The starting design is a nanobody set against the protein component of ribonuclease P from Pseudomonadota.

Target: MASYPRTCRLTRPSEFQYVFERGLHRRVQVQGLFARVRESSSSQARLGFALSKRSLKHAVDRNRVKRLTRESFRLHREQLPRLDMVIITQSEVAQLNNAAILQQLDILWEQLSRLYPALKTTPQAKLTV

Starting binder: DVQLVESGGGLVQPGGSLRLSCVASGFTVGDDGVGWVRQAPGKGLEWVSYIILDVLTFYADSVEGRFAISRDNAKNTLYLQMNRLKPEDTAVYYCAKEYWVDRGIYSESRFIAGQGTQVTVSS

Predicted complex (target, then binder):
């Protein structure tokens, strides 16, 4: 079973501040979602959320996006670049069903992997034999 | 044309308060980040506070608990309430707005700043 440990979650204010600090900041957009990203200070990809009530006013919609994103991230995290990623929604996402959101997340992960090929090779992949 | 106009600076005694304002024009405040940067005499730029999406706020360690950032989207205005001011807070304060440059499959952030407002904290 793929894990989603606390070490791959962005939860502390300082961890979010790192992603939003001055420097090279990039944003990758898919339908209804975008990720604001920065090279991780850790050895692994990390995931955080900034889901405002302005973009998704109902908590059930915010919780649905979080759940689906965590599920997809958990399944892909070992192949993802070592990025700190903050997921941000646009209001359109409330109109997408679960399969469509998962499809957009697959596109997002592929685009991030294309952007950061140097960060994809992890020592853990070679050590798991 | 994007413009940022800072105001509210001045001379104040230690322990005093000031409220900085930044009126924005030429863009709609929204998903982009806005904040305050300062430059003390002879020093580099330092982020003071930053707000994104009305959800995330950040403060430099040196001002946390003393300064409060806020945004009035209807007036397209950013505020910085500065309390318990110290001589170390003496600087030119700039309002800065994030914008995005399209690079194909991703966008990169850039910042534009206004002309600044002088804050001087002195006995």
């Amino acid at each position: 079973m793929a894990s989603y440990p606390r070490t791959c979650r962005l939860t502390r204010p300082s961890e979010f501040q790192y992603v939003f600090e001055r420097g090279l900041h990039r944003r990758v957009q898919v339908q209804g979602l975008f990720a604001r990203v920065r090279e991780s200070s850790s050895s692994q990809a990390r995931l955080g959320f900034a889901l405002s009530k302005r973009s998704l006013k109902h908590a059930v919609d915010r919780n649905r996006v979080k759940r689906l994103t965590r599920e997809s991230f958990r399944l892909h995290r070992e192949q993802l670049p070592r990025l700190d990623m903050v997921i941000i929604t646009q209001s359109e996402v409330a109109q997408l069903n679960n399969a469509a959101i998962l499809q957009q997340l697959d596109i997002l992960w592929e685009q991030l992997s294309r952007l950061y090929p140097a960060l994809k090779t992890t020592p853990q992949a070679k050590l798991t034999v | 044309d994007v413009q940022l106009v800072e105001s509210g600076g001045g001379l104040v005694q230690p322990g005093g308060s000031l409220r900085l304002s930044c009126v924005a024009s030429g863009f709609t405040v929204g998903d982009d980040g806005v904040g305050w940067v300062r430059q003390a005499p002879g020093k580099g730029l330092e982020w003071v506070s930053y707000i994104i999406l009305d959800v995330l706020t950040f403060y430099a360690d040196s001002v946390e608990g003393r300064f409060a950032i806020s945004r009035d989207n209807a007036k397209n205005t950013l505020y910085l309430q500065m309390n318990r001011l110290k001589p170390e807070d003496t600087a030119v304060y700039y309002c800065a707005k994030e914008y995005w440059v399209d690079r194909g499959i991703y966008s990169e952030s850039r910042f534009i700043a206004g002309q600044g407002t002088q804050v001087t904290v002195s006995s």

Residues are numbered sequentially along each chain, not by an antibody scheme. Around CDR2, binder Ile52, Leu53, Leu56 and Phe58 cover a hydrophobic patch formed by target Phe16, Phe20, Ala50 and Ile88. CDR3 makes backbone hydrogen bonds with target His25 and Arg27, while its Trp100 and Tyr106 lie against target arginines. All structures and binding changes here come from computational evaluation of predicted interfaces, not from measurement.

Each step modifies the incumbent, the best design so far.

Problem 1. What do I52W, L53A and V55T do together in CDR2?

Solution. Predicted affinity is about the same, so the starting design stays. Trp52 keeps isoleucine's contact with target Phe20 and adds target Ala50 and Ile88. However, Ala53 gives up target Ile88, and binder Asp54 loses its salt bridge to target Arg54. Thr55 meets target Ser52 as valine does. Gains and losses may cancel.

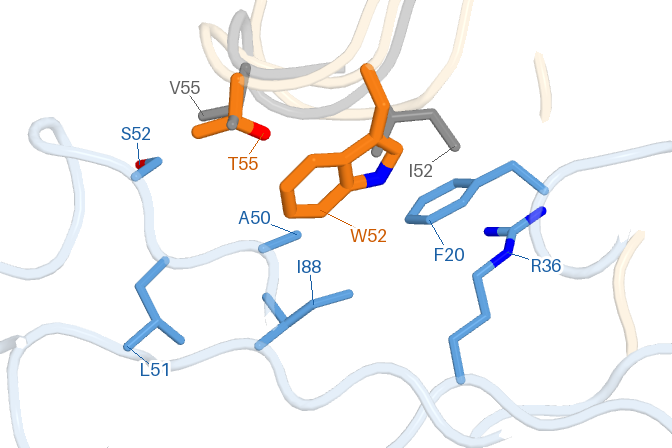
I52W and V55T near target Phe20, Ala50, Ser52 and Ile88, with old side chains gray, new ones orange and target residues blue. Each close-up shows one of several predicted models, with close polar atoms joined by dashes; the description keeps to bonds found in a majority of the models.

Problem 2. How does S107Q in CDR3 fare?

Solution. It is predicted to strengthen binding and is carried forward. Serine holds target Arg27 backbone to backbone. Glutamine preserves that pairing, adds a hydrogen bond and lies along the arginine. Its longer polar side chain probably explains the gain, which comes even though binder Leu56 loses target Phe16.

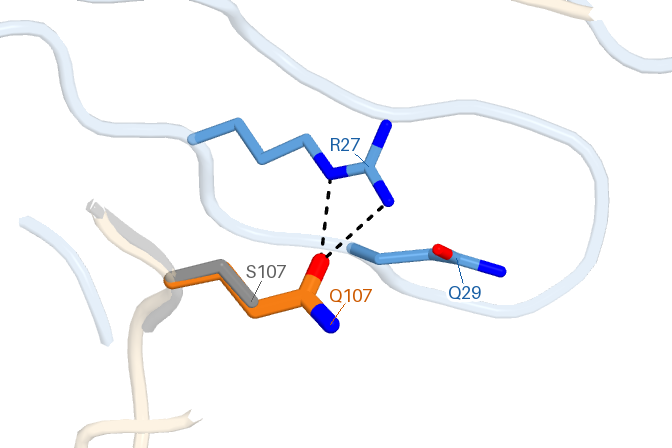
S107Q with target Arg27 and Gln29.

Problem 3. What follows from D31Y in CDR1?

Solution. The replacement scores level with the incumbent and is not kept. Aspartate has no stable partner, whereas tyrosine reaches target Phe34, Ile88 and Gln90. The contacts do not explain why this extra packing earns nothing.

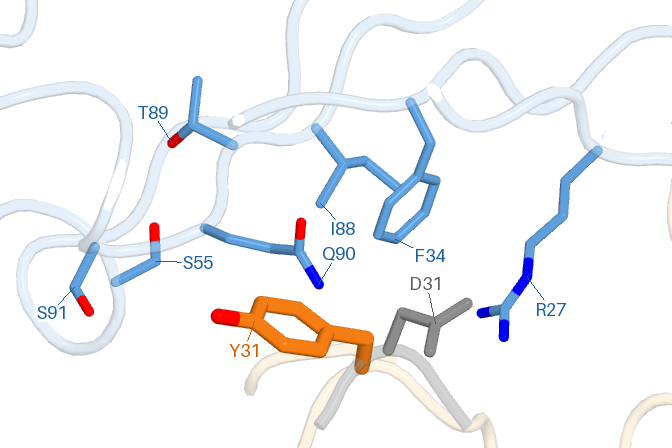
D31Y with target Phe34, Ile88 and Gln90.

Problem 4. Does L56W in the CDR2 region change the prediction?

Solution. Predicted affinity hardly moves, and Leu56 remains. Leucine touches target Phe20 and Ala50, while tryptophan touches Phe16 and Ala50, apparently trading one aromatic partner for another. Binder Glu108 also leaves target Leu24.

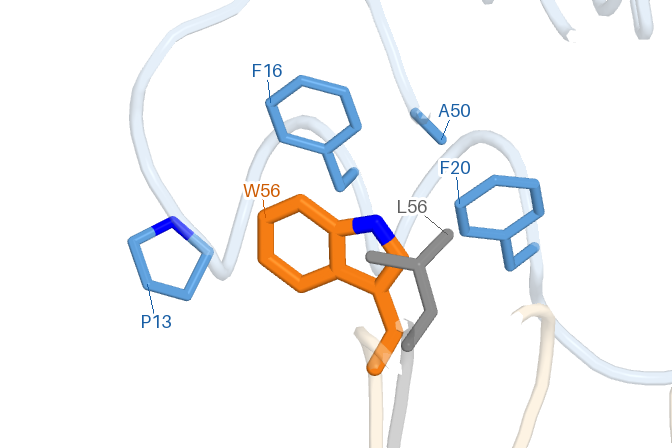
L56W with target Phe16, Phe20 and Ala50.

Problem 5. What happens when D32N, I52T and Q107S are combined?

Solution. Predicted affinity decreases, and the set is dropped. In the incumbent, Asp32 grazes target Arg27, Ile52 rests on target Phe20, and Gln107 bonds to target Arg27. The variant cannot be placed reliably, so its contacts are unknown. Undoing step 2 plausibly costs something, as may putting a small polar threonine beside a phenyl ring, but the effects are not separated.

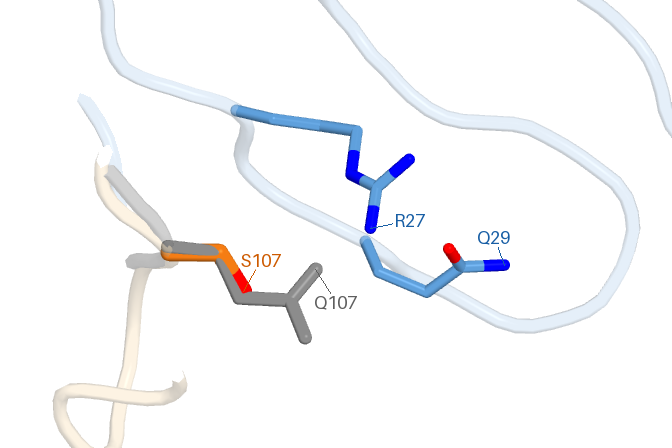
Q107S with target Arg27 and Gln29.

Problem 6. How does I105Y in CDR3 compare with the incumbent?

Solution. It is predicted to be tolerated without benefit, so Ile105 stays. Isoleucine touches target Leu115, whereas tyrosine lies against Gln111 and Arg114 nearby. Binder Trp100 gains target His25, and binder Glu108 exchanges target Leu24 for a salt bridge with target Arg26. The rearrangement seems an even trade.

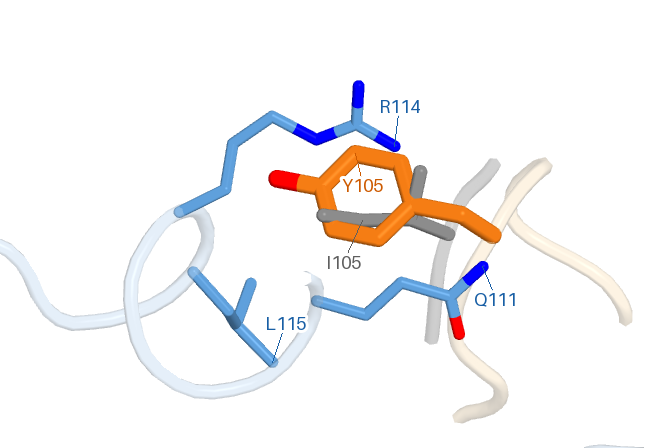
I105Y with target Gln111, Arg114 and Leu115.

Problem 7. What is the effect of Y106D, the next position along?

Solution. It is predicted to weaken binding greatly and is discarded. Tyr106 hydrogen-bonds to target Arg26 and nestles against both that residue and target Leu115. The aspartate variant yields no trustworthy binding geometry. A negative charge might seem suited to arginine, but it probably cannot replace a ring that covers both the arginine and a hydrophobic neighbour.

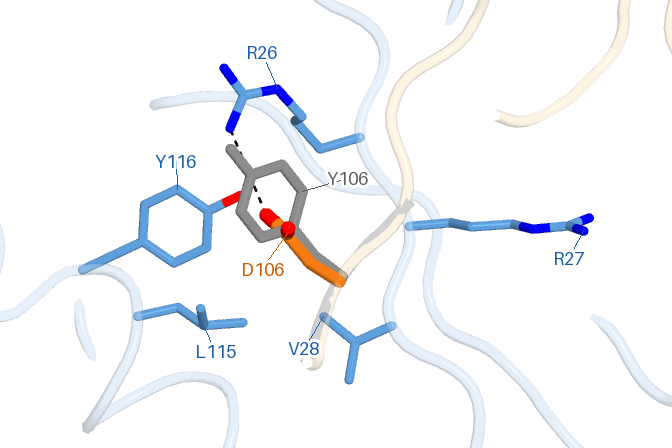
Y106D with target Arg26, Val28 and Leu115.

Problem 8. What does shortening a CDR3 acid with E108D do?

Solution. Predicted binding is essentially unchanged, and Glu108 is retained. Glutamate leans on target Leu24, while aspartate instead forms a salt bridge with target Arg26. Binder Leu56 also regains target Phe16. The new ion pair may only repay the lost packing and the cost of shedding water.

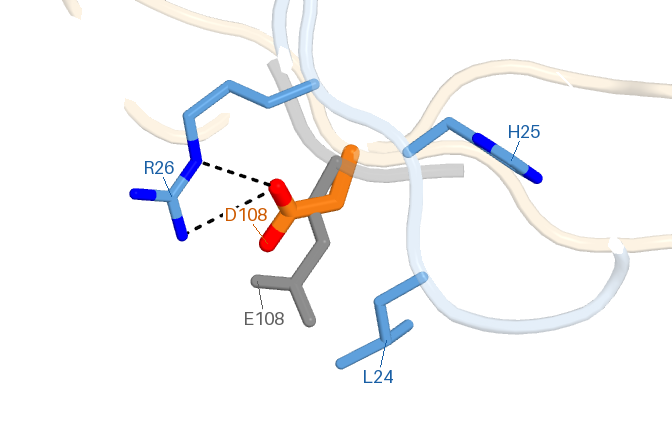
E108D with target Leu24, His25 and Arg26.

Problem 9. How does I52F in CDR2 score?

Solution. It scores above the incumbent and takes its place. Phenylalanine keeps isoleucine's contact with target Phe20 and extends to target Ile88. Binder Leu53 shifts from Ile88 to target Ser52, and binder Leu56 recovers target Phe16. The ring appears to fill the hydrophobic patch better. Tryptophan has similar reach in step 1 without a gain, but its companion replacements prevent a clean comparison.

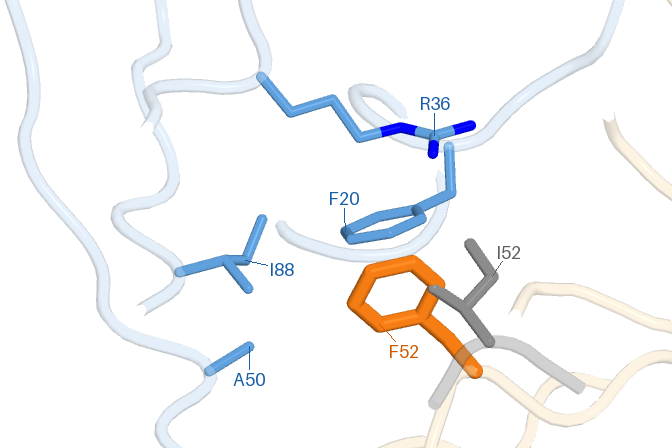
I52F with target Phe20, Arg36, Ala50 and Ile88.

Problem 10. With Phe52 in place, what does L53I do?

Solution. The two designs score alike, so Leu53 stays. Both isomers contact target Ser52, which suggests that branching matters little here. Binder Tyr50 loses target Phe20 with no evident penalty.

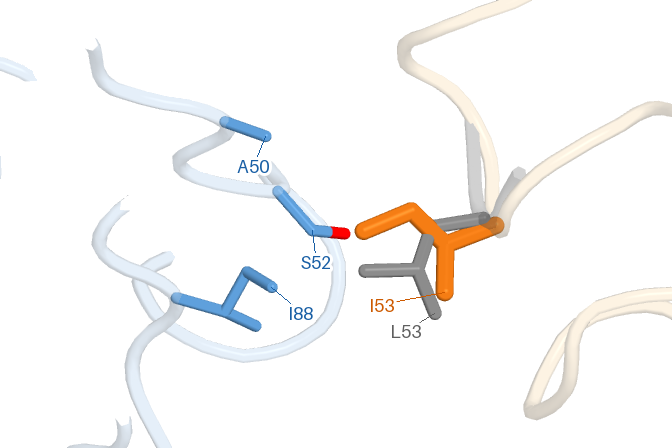
L53I with target Ala50, Ser52 and Ile88.

Problem 11. What comes of T28P in CDR1?

Solution. It is predicted to be neutral and is not adopted. Neither threonine nor proline engages the target consistently, so this position probably has little influence on the interface.

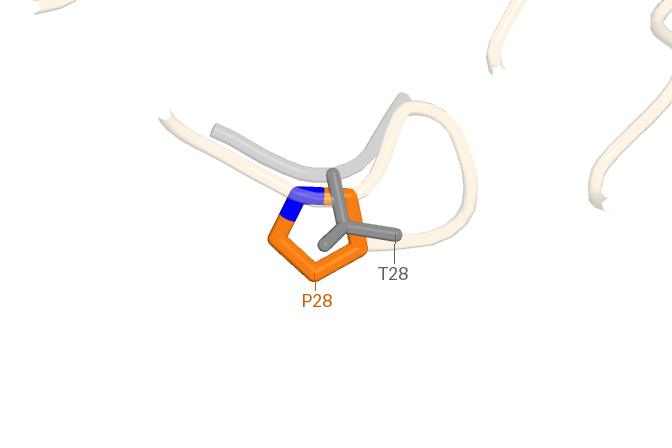
T28P, with no target residue near enough to draw.

Problem 12. How does exchanging CDR3 aromatics with W100Y turn out?

Solution. Predicted affinity holds steady, and Trp100 remains. Tryptophan spreads over target Arg26, Arg27 and Arg36. The smaller tyrosine still lies on Arg27 and hydrogen-bonds to target His25 and Arg36, so polar bonds seem to compensate for reduced packing.

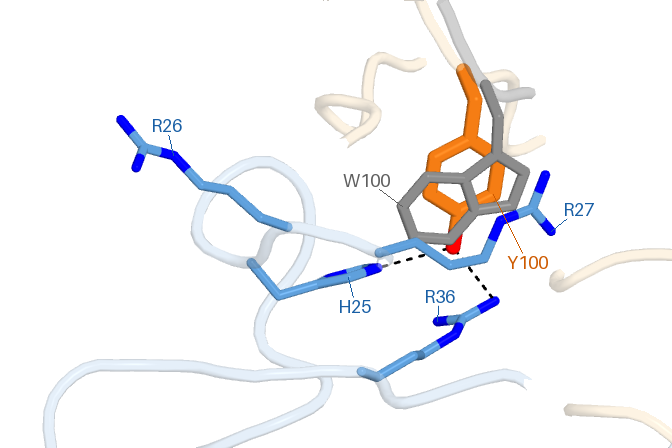
W100Y with target His25, Arg26, Arg27 and Arg36.

Problem 13. What if I105G removes a CDR3 side chain altogether?

Solution. The change is predicted to be tolerated, though the incumbent stands. Isoleucine's packing against target Leu115 disappears, and glycine only skims target Val28 and Gln111. Binder Glu108 gains a salt bridge to target Arg26. Either that compensates, or the isoleucine contributes little.

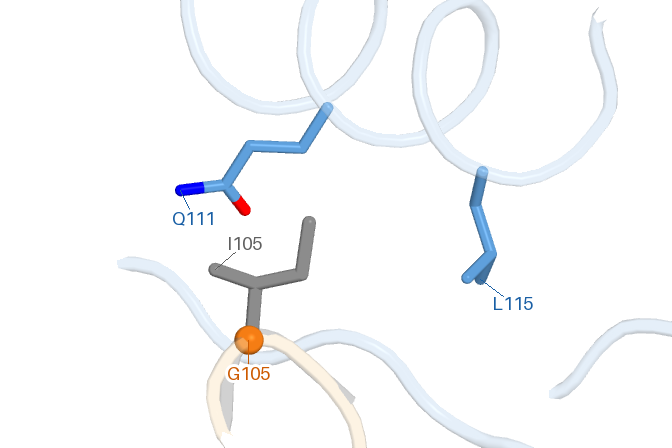
I105G with target Gln111 and Leu115.

Problem 14. What does Y50P do at the start of CDR2?

Solution. It is predicted to be damaging and is rejected. Tyrosine touches target Phe20, while proline has no lasting contact. Binder Phe52 loses target Ile88, and binder Leu53 and Asp54 both lose target Ser52, although binder Phe58 gains target Pro13. Since Tyr50 parts from Phe20 harmlessly in step 10, the likelier cause is that proline, rigid and lacking a backbone NH, distorts the strand supporting CDR2.

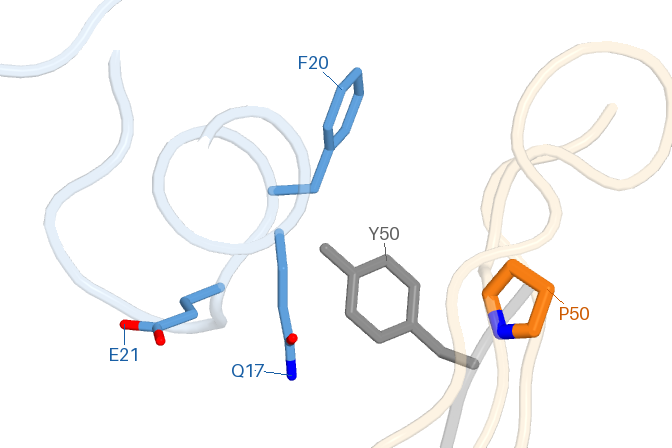
Y50P with target Gln17, Phe20 and Glu21.

Problem 15. Where does I105L stand against the incumbent?

Solution. It scores about the same and is set aside. Leucine loses isoleucine's contact with target Leu115 and merely brushes target Val28, Gln111 and Arg114. Binder Tyr106 gains a hydrogen bond to target Arg26. With tyrosine, glycine and leucine all tolerated, position 105 looks permissive.

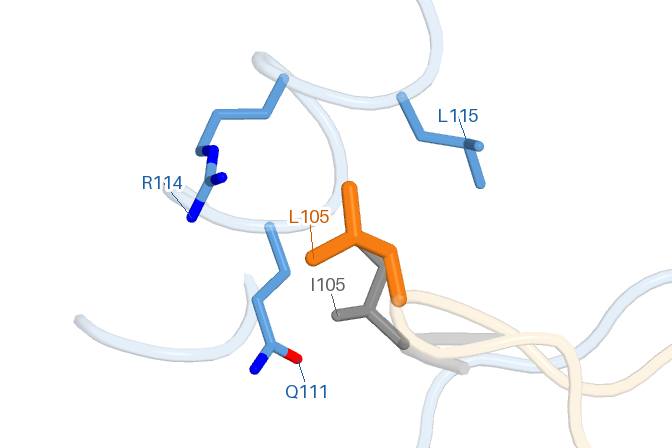
I105L with target Gln111, Arg114 and Leu115.

Problem 16. What results from I105G, S109D and R110S together in CDR3?

Solution. Predicted affinity increases, and all three are kept. Ser109's backbone pairing with target His25 gives way to a new arrangement: Asp109 sits against target Arg22 and Gly23, forming a salt bridge with the former and a hydrogen bond to the latter's backbone. Arg110 has no regular partner, and Ser110 only grazes target Arg22. Gly105 retains just a faint touch on target Leu115 and its surroundings.

Elsewhere, binder Glu98 gains a salt bridge to target Arg22, binder Tyr50 settles against that arginine, and binder Phe52 reaches target Arg36. Binder Arg71 no longer sits near the like-charged target Arg54. Adding an acid and removing a base plausibly suits this arginine-rich surface. I105G alone is neutral, which points toward the other two replacements, but neither is tested by itself.

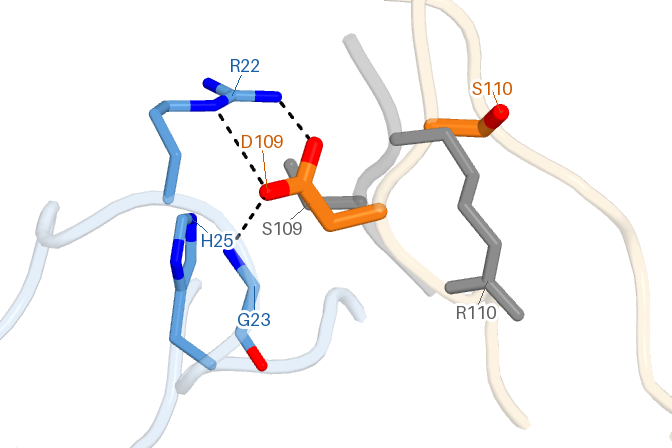
S109D and R110S with target Arg22, Gly23 and His25.

The best design overall carries I52F, I105G, S107Q, S109D and R110S. It scores far above the start, and its interface is predicted with moderate confidence.

Final binder: DVQLVESGGGLVQPGGSLRLSCVASGFTVGDDGVGWVRQAPGKGLEWVSYIFLDVLTFYADSVEGRFAISRDNAKNTLYLQMNRLKPEDTAVYYCAKEYWVDRGGYQEDSFIAGQGTQVTVSS

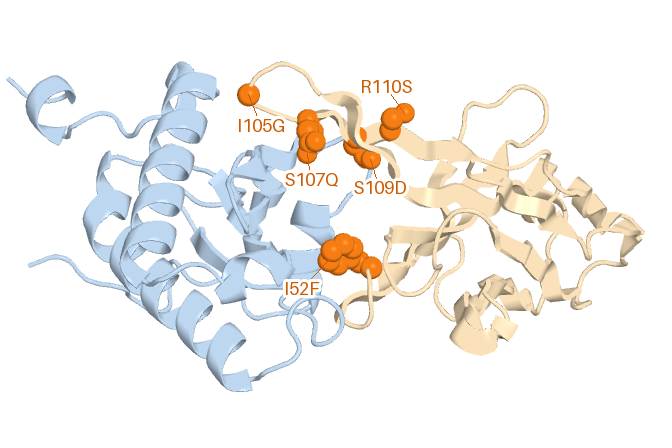
The final complex, with the target pale blue, the binder pale orange and side chains that differ from the start as orange spheres.

The predictions favor a binder that pairs hydrophobic cover with partners for arginine. The target patch around Phe16, Phe20 and Ile88 suits phenylalanine at binder position 52, supported by Leu56 and Phe58. Target Arg26, Arg27 and Arg36 suit aromatics at binder positions 100 and 106, and a glutamine at 107 that adds side-chain contact to backbone pairing. Target Arg22 appears to favor acids at binder positions 98 and 109, in a design without arginine at 110.

Binder positions 28, 31, 105 and 108 are indifferent to the single replacements tried, even when these add contacts. The predictions argue against aspartate in place of Tyr106, proline at 50, and the combination of Asn32 with smaller polar residues at 52 and 107.